# Shaping a minibinder against a hemerythrin family protein

Let's begin with the surface our binder covers. It is a helical patch on a hemerythrin family protein from Undibacterium, where leucines and aromatic rings lie among polar and charged side chains.

Here is the target: MDFFQWDDGLSVGNRMIDRDHLELLTLVNELHAASEQGLGDQIIVKTLQTLFAYTQEHFQREELLMEHIHYPELEQHRAQHQKLIAQVVLLQDAMTRGRGEVASSTAELLRYWLIHHIKRTDKKLALAIAAAGLAEL

And here is the 68-residue starting binder: QSILEKLEKILKKLKKKVSKSKHSGKSSKHKKIIKKLMKPIKFMMKNPKSDDAIDKLIIAAIKIAIEI

Predicted complex (target, then binder):
Amino acid sequence: MDFFQWDDGLSVGNRMIDRDHLELLTLVNELHAASEQGLGDQIIVKTLQTLFAYTQEHFQREELLMEHIHYPELEQHRAQHQKLIAQVVLLQDAMTRGRGEVASSTAELLRYWLIHHIKRTDKKLALAIAAAGLAEL
Amino acid sequence: QSILEKLEKILKKLKKKVSKSKHSGKSSKHKKIIKKLMKPIKFMMKNPKSDDAIDKLIIAAIKIAIEI
């Protein structure tokens, strides 16, 4: 069913951010599973809509924290978020045109992007949040 | 590393899918883009400290996966 499992190496040391990351990776797994199992375009589109909305909300939460702490790498981090959002928008467009067959490979790649982003870019942010005394947010 | 190996595997899979396509003009363009992505991936696999572009490579791979 799931093509990955959460491991402790994905934790950035912030409960809110880790919870968001777990939910994002879960939704990516559901997108992959829906495509691999042939559950139908309607299910794939709905799952992708949920993933897109949650991704936007998660990125907004991180970006607000970055603004609040005057994070030096804010613009670089936001640029990475914007590039992924652009691809998710293109994927949504492809799904509404009945191209559900691209969802499996795209979900695998989205997972790899998320894992890389979490371990490198979000880890730095979580450390900066903790250094600012806001680790419980 | 692990992500680079996984990217190489997916790109080979996408290249194979493109090769089965009967739209030869579009197929040729996508094959060229995939080949261009493979070169920096193989370089970074041999040089682990040069991984600054991995996020950009994944984004490019997503774009190709959607276009195919």

The binder's first helix lies along target E108, L109 and Y112, while its third runs from target R120, past W113, to L90 and L91. Every structure and binding effect we discuss is computed rather than measured. Substitutions always refer to the binder, and each round modifies the working design, the best so far.

## Round 1: L7M + K13Y

Binder L7 grazes target L109 and Y112, and K13 forms a salt bridge with target E108. With both replaced, predicted affinity decreases sharply. M7 finds no lasting contact, and Y13 only brushes target S105 and E108. Losing the charge pair is a plausible cause, though the two substitutions are not separated.

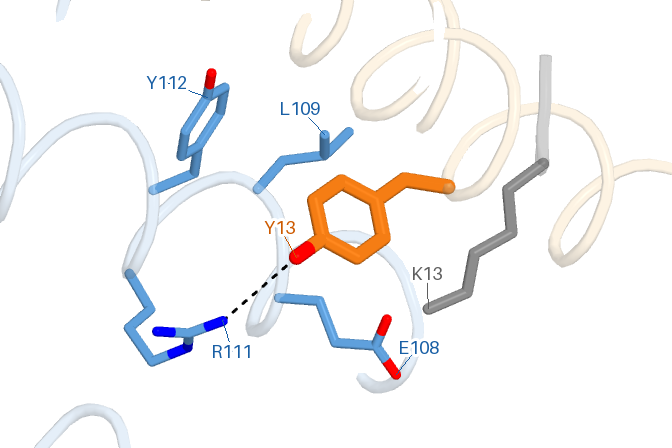
K13Y near target E108 and Y112, with the old binder laid onto the new pose, the old side chain gray, the new one orange and target residues blue. Only one of the repeated predictions is pictured each time, with dashes for its possible hydrogen bonds; only those that persist from model to model count as bonds in the text.

## Round 2: L7Y + I59Y + A61L + I62T

Besides L7, we change three third-helix residues that together cover target K83, L84, Q87, L109, L110 and W113. Computed binding goes down steeply. No reliable pose emerges, so we can only suspect that larger side chains and a polar threonine disrupt a snug, greasy fit.

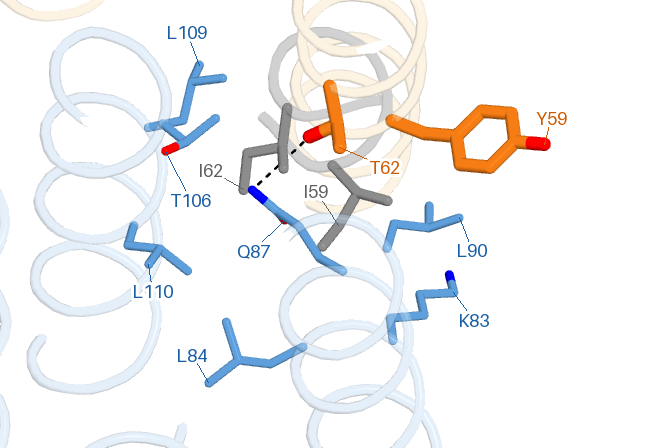
I62T and I59Y with target K83, L84, Q87, L109 and L110.

## Round 3: L14V + A61G

Binder L14 skims target S105, and A61 rests on target L109. The result is a large decrease in predicted affinity. V14 loses steady contact, and G61 hardly reaches L109. Both new residues are smaller and poorer helix formers, so packing and helix stability may suffer together.

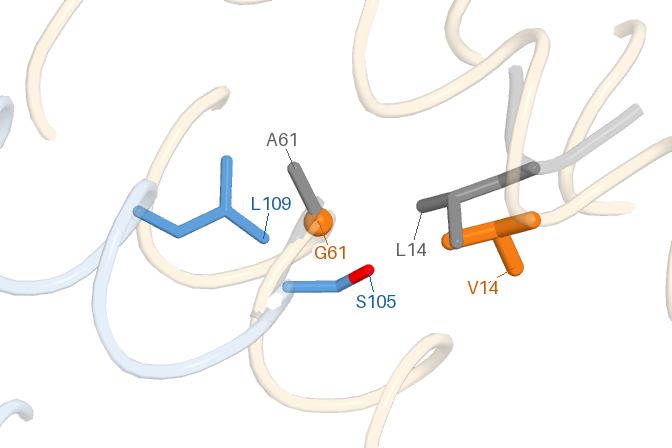
A61G and L14V with target S105 and L109.

## Round 4: I3A + K6E + I10V + D52Y

Binder I3 meets target H116, K6 lies on Y112 near the like-charged R111, I10 covers E108, L109 and Y112, and D52 pairs with R120. Computed binding goes down. E6 and V10 keep their packing partners, but A3 leaves H116 and Y52 gives up the salt bridge. Those losses may outweigh any relief from charge repulsion.

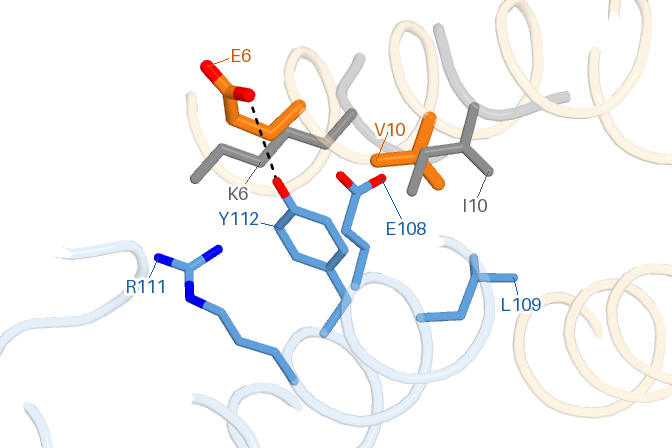
I10V and K6E with target E108, L109, R111 and Y112.

## Round 5: I3L + L14M

We return to I3, on target H116, and L14, just within reach of target S105. Predicted affinity is essentially unchanged, so the working design stays. L3 touches both Y112 and H116, M14 brushes L109, and binder I10 loses Y112. These hydrophobic exchanges seem to balance out.

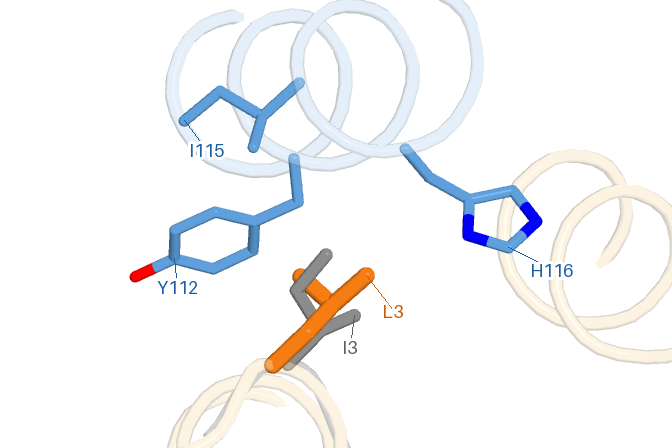
I3L with target Y112, I115 and H116.

## Round 6: I3F + K6A + D52E + I58R

The first three positions contact target H116, Y112 and R120, respectively, while I58 sits against the rings of Y112 and W113. Computed binding goes far down, and the complex cannot be placed with confidence. Burying arginine's charge at position 58 is one likely problem.

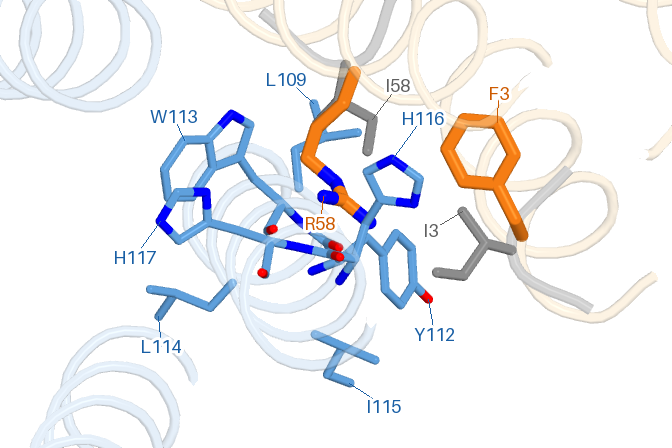
I58R and I3F near target Y112, W113 and H116, with the variant laid onto the earlier design's pose.

## Round 7: L14V + D55N

Both original contacts are light: L14 with target S105, and D55 with target Q80, W113 and H116. Predicted affinity decreases greatly. N55 packs against Q80 and hydrogen bonds to W113, but V14 has no stable partner and binder I58 loses target Y112. L14V also appears in round 3, making valine a suspect without isolating it.

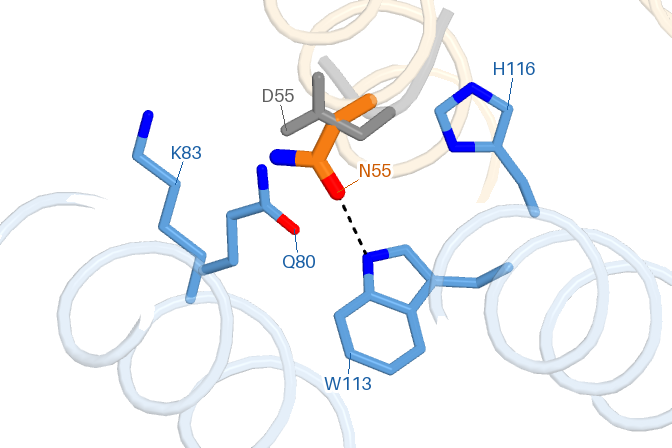
D55N with target Q80, W113 and H116.

## Round 8: D55F + K56D + I62M + I66Q

Alongside the lightly engaged D55, we change K56, near target K83; I62, on Q87, L109 and L110; and I66, on L90 and L91. Computed binding goes down heavily. Yet F55 gains packing, D56 forms a salt bridge with K83, M62 adds W113, and Q66 hydrogen bonds to the backbone of Q87. The contacts do not explain this result.

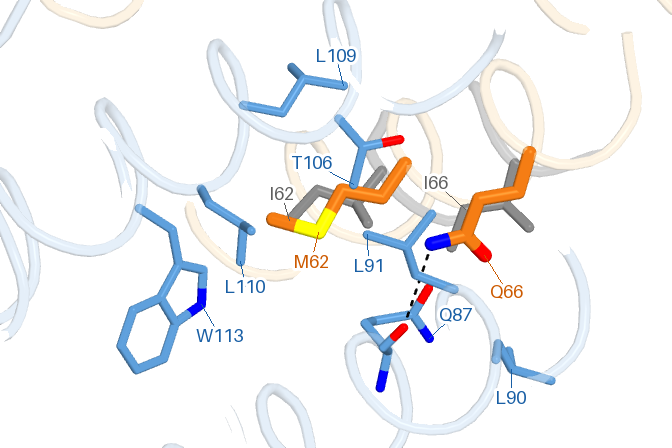
I66Q and I62M with target Q87, L90, L91, L109 and W113.

## Round 9: I10L + L14K + I58E + A65M

Binder I10 and I58 share target Y112, L14 skims S105, and A65 lightly meets V102, T106 and L109. We see a steep decrease in predicted affinity, with no trustworthy pose. As in round 6, putting charge into hydrophobic positions may be costly.

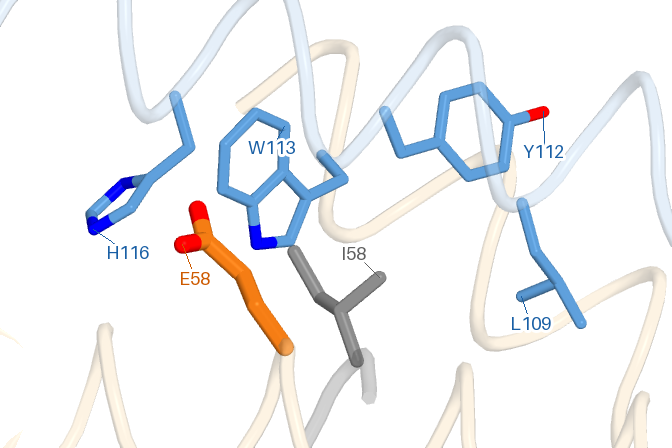
I58E near target Y112, W113 and H116, with the variant laid onto the earlier design's pose.

## Round 10: L7Y + I10Y + D52E + E67Q

Binder L7 and I10 face target L109 and Y112, D52 pairs with R120, and E67 grazes R99. Computed binding goes down sharply, and the pose is uncertain. Perhaps two tyrosines a helical turn apart crowd the interface or bury their hydroxyls.

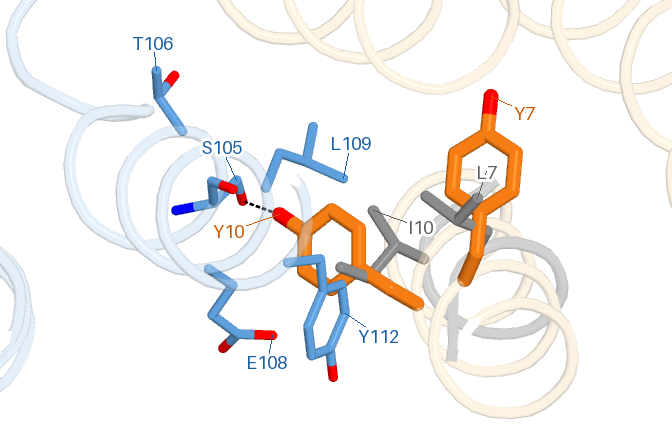
I10Y and L7Y with target E108, L109 and Y112.

## Round 11: L7F + K17N + D55N + I58L

Binder L7, K17 and D55 make glancing contacts around target L109, E101 and Q80, respectively, while I58 leans on Y112 and W113. Predicted affinity decreases. F7 settles against L109 and Y112, N17 has no regular partner, N55 again hydrogen bonds to W113, and L58 trades Y112 for H116. With packing gained elsewhere too, the cause is unclear.

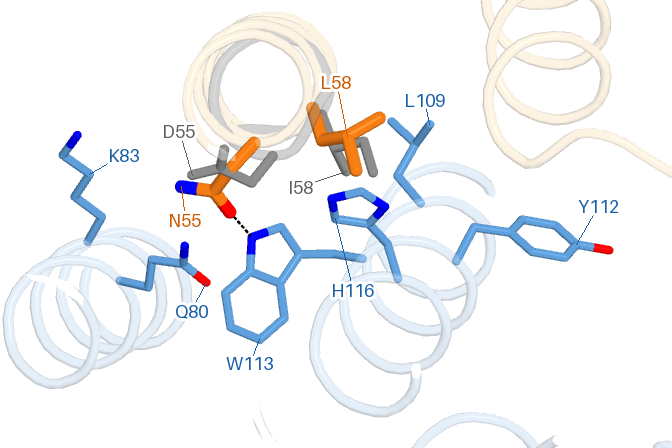
I58L and D55N with target Q80, Y112, W113 and H116.

## Round 12: I10E + L14M + D55N + I59V

Two light contacts change along with two firm ones: I10 on target E108, L109 and Y112, and I59 on target K83, L84, Q87 and W113. Computed binding goes down a long way, leaving no dependable pose. Glutamate at position 10 could repel E108 while removing hydrophobic cover from L109.

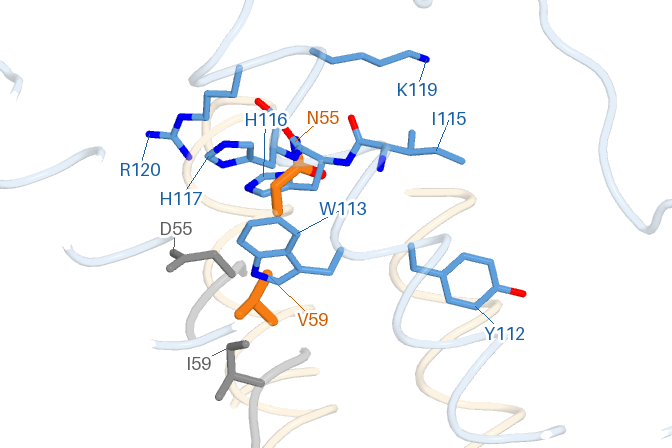
I59V and D55N shown with target Y112, W113 and H116, the variant laid onto the earlier design's pose.

## Round 13: K13R + D55E

Our working design is still the starting sequence, with K13 paired to target E108 and D55 just reaching Q80, W113 and H116. Predicted affinity increases, and we carry both substitutions forward.

R13 keeps the salt bridge, while E55 packs against Q80 and W113 and hydrogen bonds to the tryptophan. N55 makes that bond too, so the bond alone seems insufficient. Glutamate's longer reach with its charge retained may help, as may arginine's broad charged group.

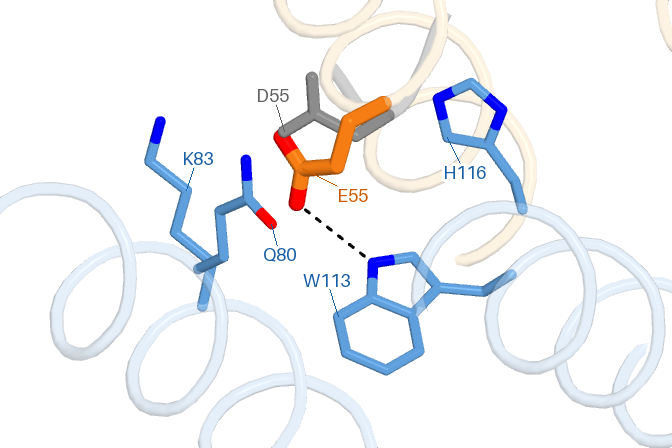
D55E with target Q80, K83, W113 and H116.

## Round 14: K56W + A65Q

In the new working design, K56 sits near the positive target K83, and A65 brushes V102, T106 and L109. Computed binding goes down markedly. W56 makes no persistent contact, while Q65 presses against target S105, T106 and L109. An unpartnered tryptophan or a large polar group in tight quarters could be responsible.

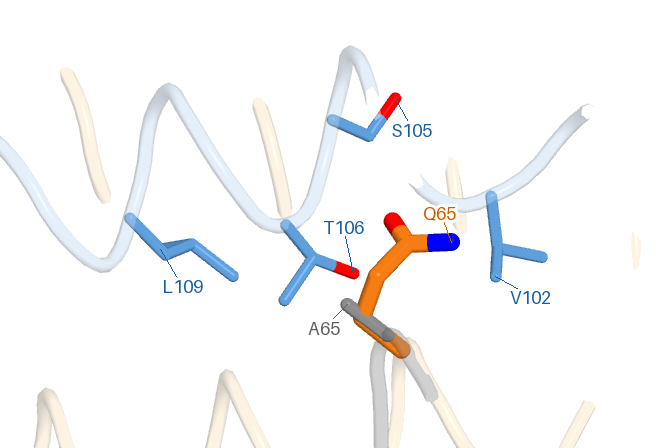
A65Q with target V102, S105, T106 and L109.

## Round 15: I3M + I10F + D52E + A65T

Binder I3 now rests on target Y112, and I10 on S105, E108 and L109. D52 only grazes target Q80, and A65 keeps its light contacts. Computed binding goes up, and all four substitutions join the working design.

M3 and F10 keep the same partners, T65 packs against S105, and E52 has no steady contact. Phenylalanine may cover its patch more fully, and compact threonine may fit better than glutamine, but neither is tested alone.

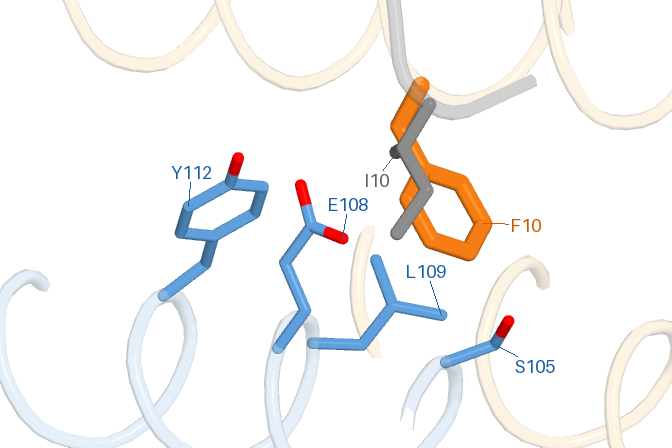
I10F with target S105, E108, L109 and Y112.

## Round 16: F10V + K16R + I59L + I62M

Binder F10 covers target S105, E108 and L109, K16 has no regular partner, and I59 and I62 share target Q87. Predicted affinity decreases. V10 loses S105, L59 loses Q87, and R16 stays unengaged, although M62 reaches further, to L84, L110 and W113. Reduced coverage at positions 10 and 59 may outweigh that gain.

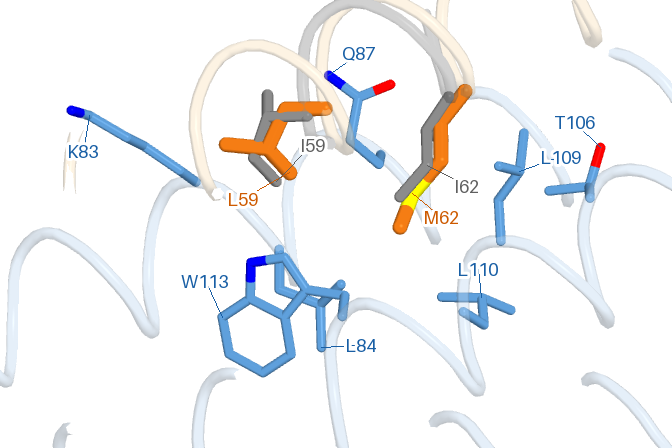
I62M and I59L with target L84, Q87, L109, L110 and W113.

## What this target wants

The best design overall comes from round 15 and carries I3M + I10F + K13R + D52E + D55E + A65T. Its interface is confidently modelled, and its predicted affinity exceeds that of the start.

Here is its sequence: QSMLEKLEKFLKRLKKKVSKSKHSGKSSKHKKIIKKLMKPIKFMMKNPKSDEAIEKLIIAAIKITIEI

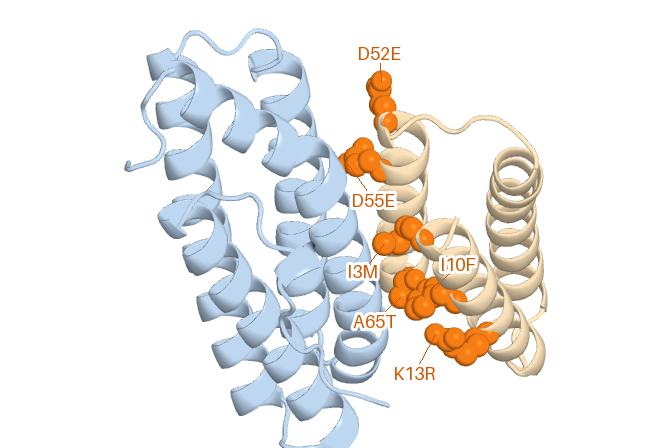
The whole final complex, with the target pale blue, the binder pale orange and side chains that differ from the start as orange spheres.

So what do the predictions favor? They favor a hydrophobic stripe on the binder's third helix: I54, I58 and I59 around target H116 and W113, a small A61 and I62 on L109, and I66 on L90 and L91. On the first helix, they favor hydrophobic side chains at position 3, against target Y112, and position 10, over L109.

Polar contacts frame that core. The favored design has a positive residue at 13 for target E108, glutamate at 55 for W113, aspartate at 51 for R120, compact threonine at 65 beside S105, and backbone hydrogen bonds to R99.

Because substitutions come in groups, the cautions are tentative. The predictions lean against charge at binder positions 10 and 58, valine at 14, glycine or leucine at 61, and long side chains at 65. They favor keeping the core isoleucines, even where a replacement touches more of the target.